Engineer: A loop phenylalanine near the C-terminus stands out at this site. The target is a bacterial methylated-DNA-[protein]-cysteine S-methyltransferase DNA binding domain-containing protein: MFNLSGQVFKVVRKIPRGGFLTYKEVARLANRPRAWRAVGNILNKNPDFKTIPCHRVIRSDGEIGGYRYGAKRKIALLKKEGIIINSNGKITFRPPK

The first parent is an 83-residue minibinder: QDEFEIDISELDSPDPNKRNYHAIVKRKSKPDDPVFATITYDKKTDEIEVRLKEPEGAPLSASDRREIKRAVERAVRAELRSQ

Co-folded model of the target and the binder:
């Protein structure tokens, strides 16, 4: 009946290009707020990396986090989408103007 | 009347005169379609700029955009006061 993996992928599909969520935010939006570690495992086993943007999920402290295809690939995807990663390895954006 | 649950996180800012925030807006009327926002607070002017990123396949009406932007701005102001 309830399927955490399905809910997680449903949430992650909604993250727009240039946006992101933390693992804890994904868990909360999937109605399983305590399951954030399970979210990481679920995303690592993503069956369709081309349509489910798991690279847009980061750690709550702003760190990039893990990625099935390695941190360099995750960073490249995020930068291509306009996300800035500072010298401390944390996610941010450039303010307009 | 729609109700919002807003989560705000501060991010590092490449401009020392500005503070950056990320926000997730969950709407009670459309709980499966959260709205994403980035926010910049300008320390020199005390101005807040909110930029919304709409959910895929569920664009916002102009009135929804205004309502959500106002709610996000109020939440950021509260965050600034708590610091």
């Amino acid at each position: 009946m309830f399927n955490l993996s399905g809910q997680v992928f449903k949430v992650v599909r909604k993250i727009p290009r240039g946006g992101f969520l933390t693992y804890k935010e994904v868990a909360r939006l999937a109605n399983r707020p305590r399951a954030w570690r399970a979210v990481g495992n679920i995303l690592n086993k993503n069956p369709d990396f081309k349509t489910i943007p798991c690279h847009r999920v980061i750690r709550s402290d702003g760190e990039i986090g893990g990625y099935r295809y390695g941190a360099k690939r995750k960073i490249a995807l995020l930068k291509k989408e306009g996300i800035i990663i500072n010298s401390n390895g944390k996610i941010t954006f450039r303010p307009p103007k | 009347q729609d109700e919002f649950e807003i989560d705000i996180s501060e991010l590092d800012s490449p401009d020392p005169n500005k503070r950056n925030y990320h926000a997730i807006v969950k709407r009670k009327s459309k709980p499966d379609d959260p709205v994403f926002a980035t926010i910049t607070y300008d320390k020199k002017t005390d101005e807040i700029e909110v930029r919304l990123k709409e959910p895929e396949g569920a664009p916002l009406s102009a009135s929804d955009r205004r309502e959500i932007k106002r709610a996000v701005e109020r939440a950021v102001r509260a965050e600034l006061r708590s610091q």

Analyst: Every structure and outcome here is a computational prediction, not an assay result. Changes are always in the binder, and the partners they touch are the target's.

Engineer: Binder Pro14 rests on target Pro95, and Phe36 on Ile15, Pro16 and Leu21. What does p.Pro14Gln + p.Phe36Met do?

Analyst: It is expected to reduce affinity greatly. No reliable pose emerges, but both changes replace rings with flexible chains, which may fit these nonpolar patches less well.

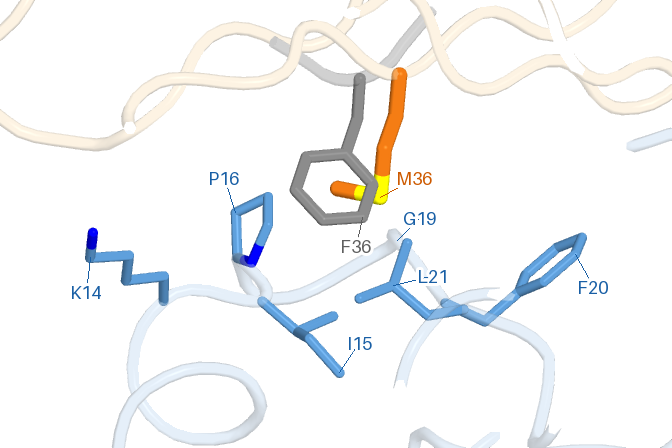
The change p.Phe36Met, old side chain gray and new orange, with target Ile15, Pro16 and Leu21 in blue. These views use one predicted model apiece and draw its polar contacts as dashes; a bond that most other predictions lack is treated as absent in the text.

Engineer: And p.Tyr21Ala + p.Arg51Phe? Tyr21 grazes target Phe93, while Arg51 lies against Pro96.

Analyst: Expected affinity falls, and the placement is uncertain. Removing tyrosine might weaken the binder's sheet, though either change could be responsible.

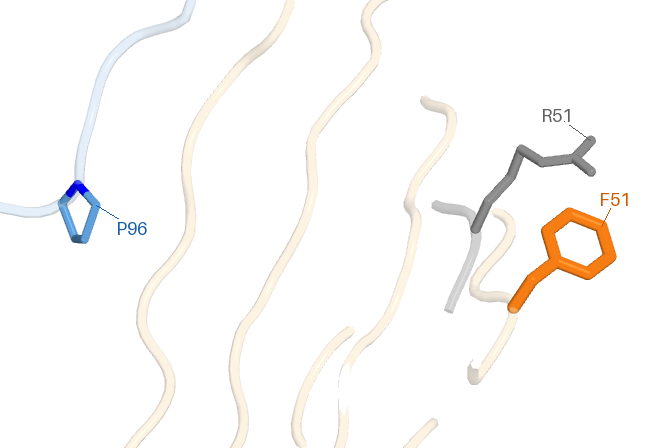
The change p.Arg51Phe beside target Pro96.

Engineer: What about p.Leu11Phe + p.Ser13Met + p.Tyr21Gln? Leu11 nestles against target Phe20, Thr92 and Phe93; Ser13 skims Thr92 and Pro95, and Tyr21 skims Phe93.

Analyst: A large reduction in affinity is expected. Without a dependable pose, crowding by the bulkier loop residues is only a guess.

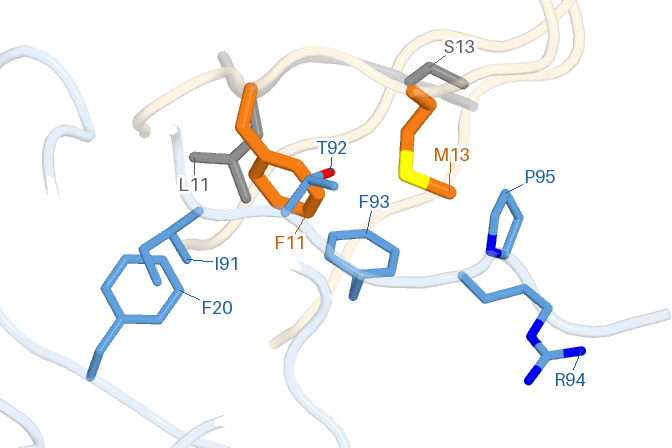
The changes p.Leu11Phe + p.Ser13Met, overlaid on the parent's pose, near target Phe20, Thr92 and Phe93.

Engineer: In p.Glu54Thr + p.Glu56Ser, both loop glutamates brush target Pro16, and Glu56 also brushes Arg13. What happens?

Analyst: The pair is expected to reduce affinity sharply, leaving no trustworthy pose. Such light contacts do not explain it, though longer-range charge attraction might contribute.

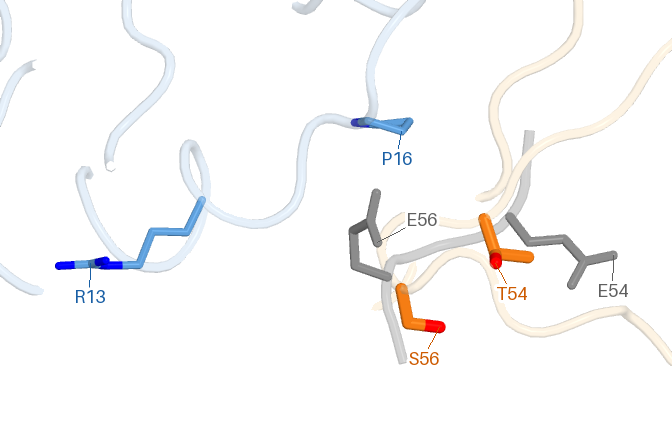
The changes p.Glu54Thr + p.Glu56Ser near target Arg13 and Pro16.

Engineer: How does p.Asp32Glu + p.Glu54Val fare? Asp32 forms a salt bridge with target Lys10, and Glu54 just reaches Pro16.

Analyst: Predicted affinity drops. The arrangement is unresolved, so contacts offer no explanation.

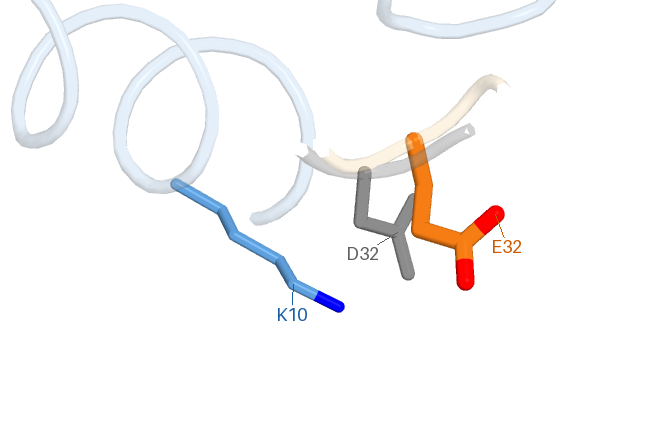
The change p.Asp32Glu beside target Lys10.

Engineer: Glu49 grazes target Pro96, and Arg51 leans on it. What about p.Glu49Gln + p.Arg51Gln?

Analyst: That is expected to reduce affinity. The pose is uncertain; neutralizing these strand neighbours might remove a stabilizing charge pair within the binder.

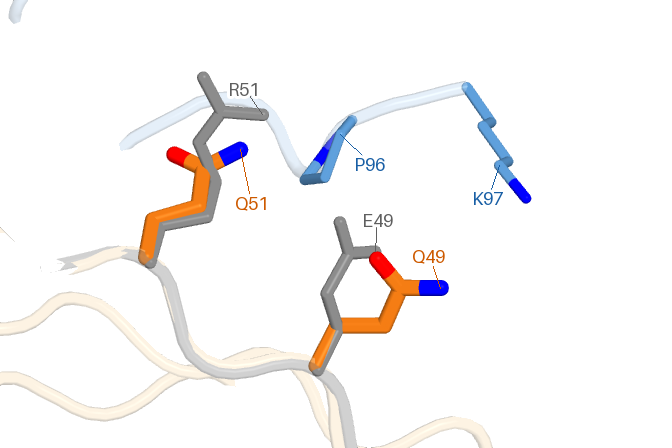
The changes p.Glu49Gln + p.Arg51Gln, overlaid on the parent's pose, near target Pro96 and Lys97.

Engineer: And p.Asp12His + p.His22Thr + p.Arg51Phe? Asp12 hydrogen-bonds to target Asn86 and Thr92, His22 to Phe20's backbone, and Arg51 meets Pro96.

Analyst: Expected affinity falls steeply, with no credible placement. Disrupted hydrogen bonds are plausible, but the three effects cannot be separated.

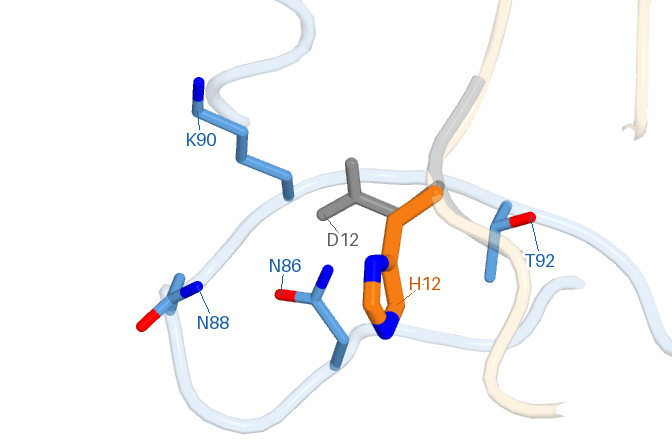
The change p.Asp12His, overlaid on the parent's pose, near target Asn86, Asn88, Lys90 and Thr92.

Engineer: On the binder's sheet, Thr38 touches target Phe93, and Lys53 touches Pro16 and Gly18. What does p.Thr38Asn + p.Lys53Leu give?

Analyst: It is expected to enhance affinity greatly, and becomes the parent. Asn38 keeps Phe93 and Leu53 keeps Pro16, while Arg51 leaves Pro96. Leucine may suit the nonpolar proline ring better than charged lysine does, but neither change is isolated.

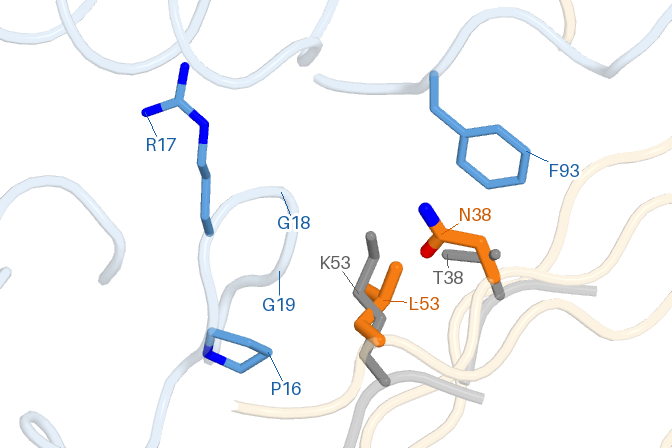
The changes p.Thr38Asn + p.Lys53Leu with target Pro16, Gly18 and Phe93.

Engineer: What about p.Tyr21Lys + p.Asp32Glu + p.Ile39Phe? Tyr21 and Ile39 skim target Phe93; Asp32 pairs with Lys10 and has a backbone hydrogen bond with Lys14.

Analyst: A large loss of affinity is predicted. No pose is reliable; altering two strand residues that hardly meet the target may disturb the binder's fold.

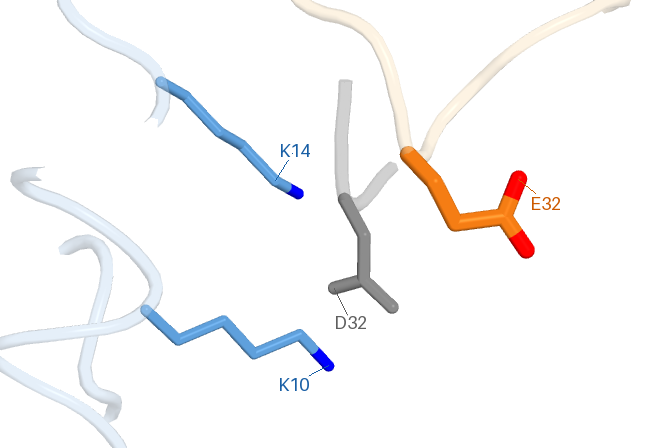
The change p.Asp32Glu with target Lys10 and Lys14.

Engineer: Glu5 forms a salt bridge with target Arg28, and His22 both touches and hydrogen-bonds to Phe20. How about p.Glu5Asp + p.His22Lys?

Analyst: Together they are expected to reduce affinity. Lys22 pairs with target Glu25 but lacks the Phe20 bond, Asp5 has no lasting contact, and the binder shifts. Aspartate may be too short to reach Arg28.

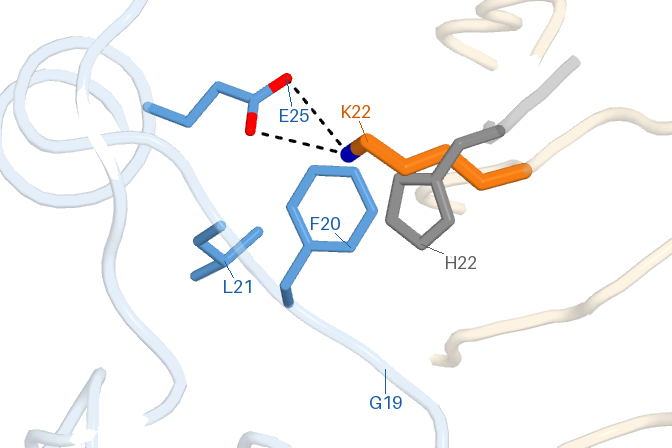
The change p.His22Lys near target Phe20 and Glu25.

Engineer: And p.Asp32Glu + p.Glu49Leu? Asp32 holds target Lys10 and Lys14, and Glu49 now rests on Pro96.

Analyst: Expected affinity is about unchanged, so the parent stays. Glu32 keeps the Lys10 salt bridge without the Lys14 bond, and Leu49 still meets Pro96. This suggests the earlier losses involving Glu32 owe more to its companion changes.

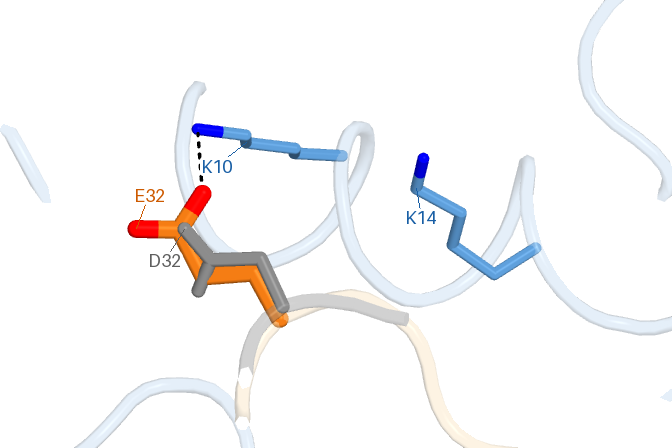
The change p.Asp32Glu near target Lys10 and Lys14.

Engineer: What does p.His22Lys + p.Lys26Gln do? His22 bonds to target Phe20's backbone, while Lys26 has no persistent partner.

Analyst: It is expected to enhance affinity, and both changes carry forward. Lys22 keeps both Phe20 contacts and adds the Glu25 salt bridge, while Gln26 settles on Leu29, although binder Glu5 releases Arg28. Since Lys22 also appears in a losing variant, its value seems to depend on context.

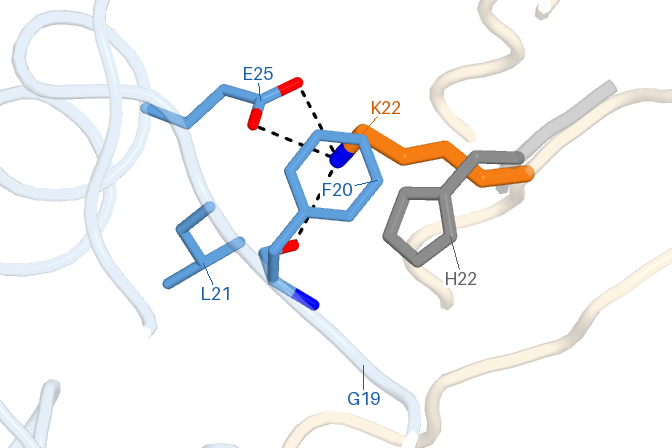
The change p.His22Lys with target Phe20, Leu21 and Glu25.

Engineer: Phe36 covers target Ile15, Pro16 and Leu21, and Asn38 meets Phe93. What about p.Phe36Trp + p.Asn38Thr?

Analyst: Predicted affinity is greatly reduced. Both positions keep their partners, but binder Lys22 loses its Phe20 bond, and Asp12 leaves Lys90 and Ile91. The larger indole or the branched threonine may unsettle contacts elsewhere.

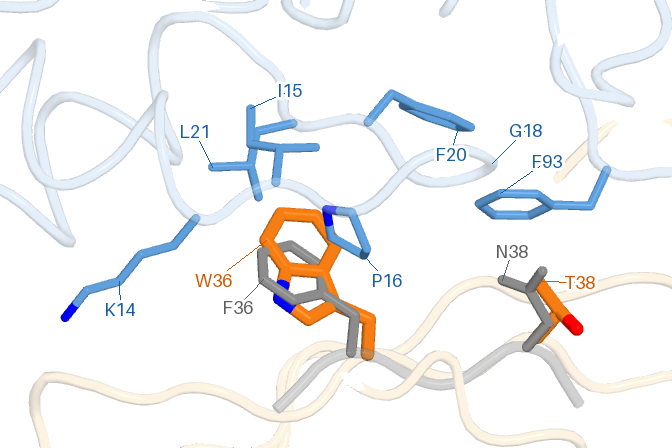
The changes p.Phe36Trp + p.Asn38Thr with target Ile15, Pro16, Leu21 and Phe93.

Engineer: And p.Glu54Ala + p.Pro55Ala + p.Ala58Val? In this loop, Glu54 brushes target Pro16, and the others have no regular contact.

Analyst: Enhanced affinity is expected, making this the parent. Ala55 lies against target Lys14, Val58 grazes it, and Ala54 still brushes Pro16. Farther away, binder Asp12 trades Asn86 for Asn88, and Pro14 gains Ile84. Removing proline may let the loop settle, though the credit belongs to the set.

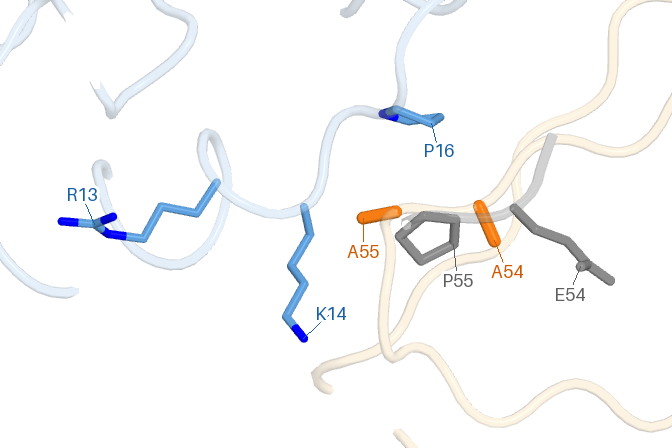
The changes p.Glu54Ala + p.Pro55Ala near target Arg13, Lys14 and Pro16.

Engineer: Gln26 now hydrogen-bonds to target Arg28, and Asn38 to Gly18's backbone. How does p.Gln26Glu + p.Asn38Thr fare?

Analyst: It is expected to reduce affinity, despite a salt bridge from Glu26 to Arg28. Thr38 touches Phe93 but misses the Gly18 bond. Both variants restoring threonine lose ground, which suggests, without proving, that asparagine's amide matters.

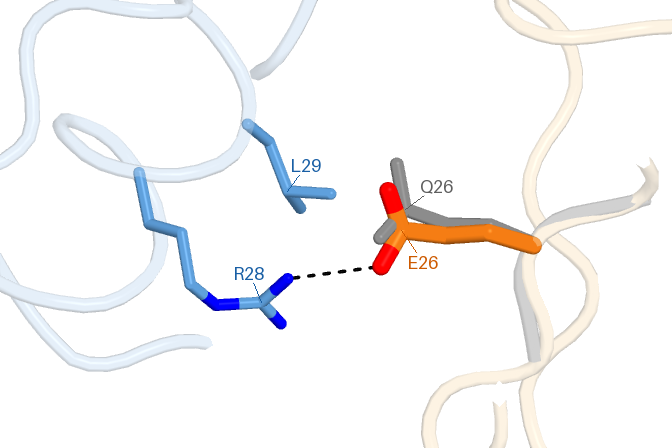
The change p.Gln26Glu beside target Arg28 and Leu29.

Engineer: What about p.Asn20Arg + p.Ile39Thr? Binder Asn20 hydrogen-bonds to target Thr92 and Phe93's backbone, while Ile39 skims Phe93.

Analyst: Expected affinity drops sharply. The binder shifts, Arg20 meets Ile84 instead, and Thr39 has no stable partner. Arginine is probably too long to reproduce asparagine's close hydrogen bonds.

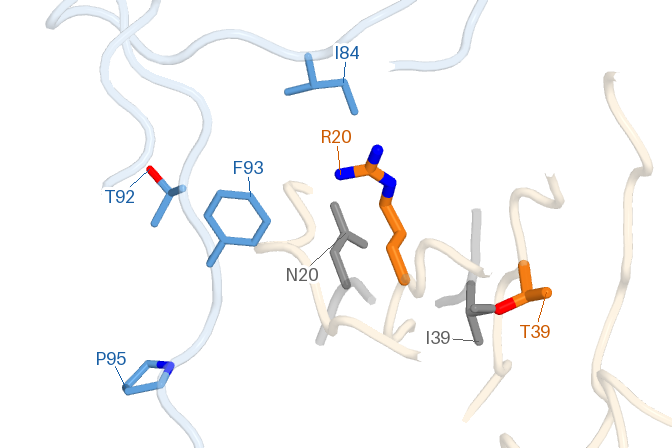
The changes p.Asn20Arg + p.Ile39Thr with target Ile84, Thr92 and Phe93.

Engineer: Asp12 engages target Asn88, Lys90 and Thr92, and Phe36 spans Ile15, Pro16 and Leu21. What does p.Asp12Leu + p.Phe36Ile give?

Analyst: A reduction in affinity is expected. Leu12 stays on Thr92 with a backbone bond, but its side chain cannot hydrogen-bond to Asn88. The smaller Ile36 misses Ile15. Either loss could contribute.

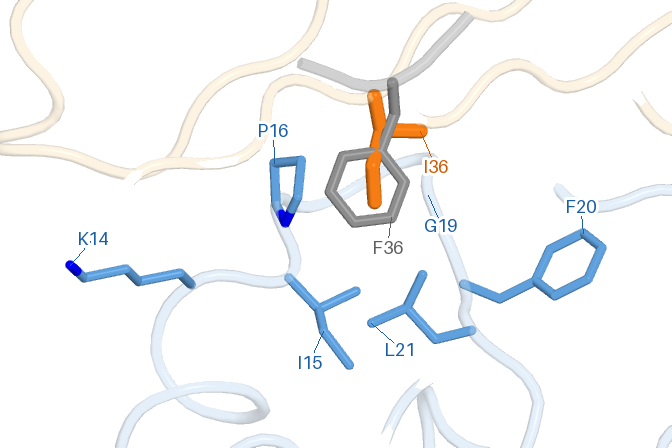
The change p.Phe36Ile with target Ile15, Pro16 and Leu21.

Engineer: And p.Asp12Trp + p.Pro14Thr? Asp12 has those same partners, and Pro14 sits against target Ile84 and Pro95.

Analyst: This is expected to reduce affinity greatly. Trp12 touches Ile84 and Thr92, Thr14 only grazes Ile84, and binder Lys18, Asn20 and Lys22 lose hydrogen bonds to the target's backbone. Added bulk or lost loop rigidity may be the cause.

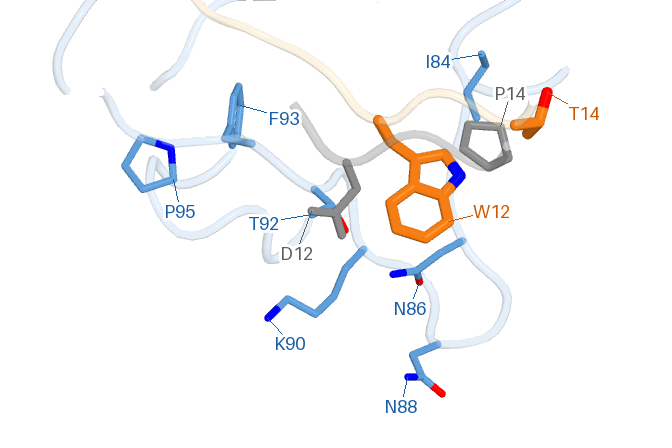
The changes p.Asp12Trp + p.Pro14Thr near target Ile84, Asn88, Thr92 and Pro95.

Engineer: Which design is best overall?

Analyst: The one carrying p.His22Lys + p.Lys26Gln + p.Thr38Asn + p.Lys53Leu + p.Glu54Ala + p.Pro55Ala + p.Ala58Val, with a confidently modelled interface and far higher expected affinity than the start: QDEFEIDISELDSPDPNKRNYKAIVQRKSKPDDPVFANITYDKKTDEIEVRLLAAEGVPLSASDRREIKRAVERAVRAELRSQ

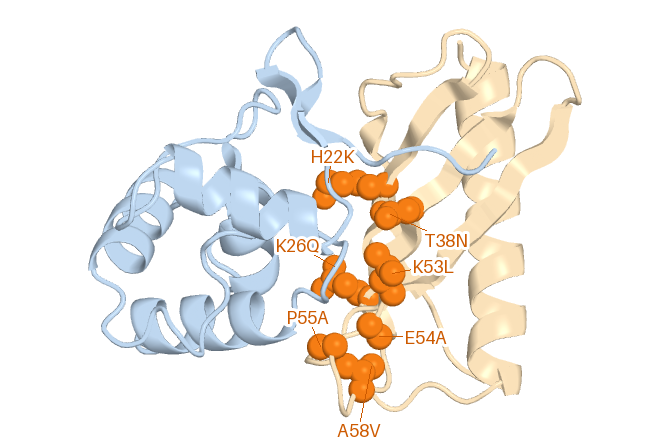
The final complex, target pale blue and binder pale orange, with side chains that differ from the start as orange spheres.

Engineer: What does this target want from a binder?

Analyst: The predictions favor nonpolar side chains of matching size: binder Leu11 against target Phe20 and Phe93, Pro14 against Ile84 and Pro95, Phe36 across Ile15, Pro16 and Leu21, Leu53 on Pro16, and Ala55 on Lys14.

They also favor compact polar groups facing the target's loops: Asp12 for Asn88, Asn20 for Thr92 and Phe93's backbone, and Asn38 for Gly18's backbone. Along the target's helices, binder Asp7, Asp32 and Asp33 complement Arg28, Lys10 and Lys14, Lys22 pairs with Glu25, and Gln26 bonds to Arg28.

They disfavor extra bulk at binder positions 11, 12 and 20, replacing Pro14 or Phe36, restoring Thr38, and disturbing Tyr21 or Ile39. Because every variant combines changes, each single-position preference remains an inference.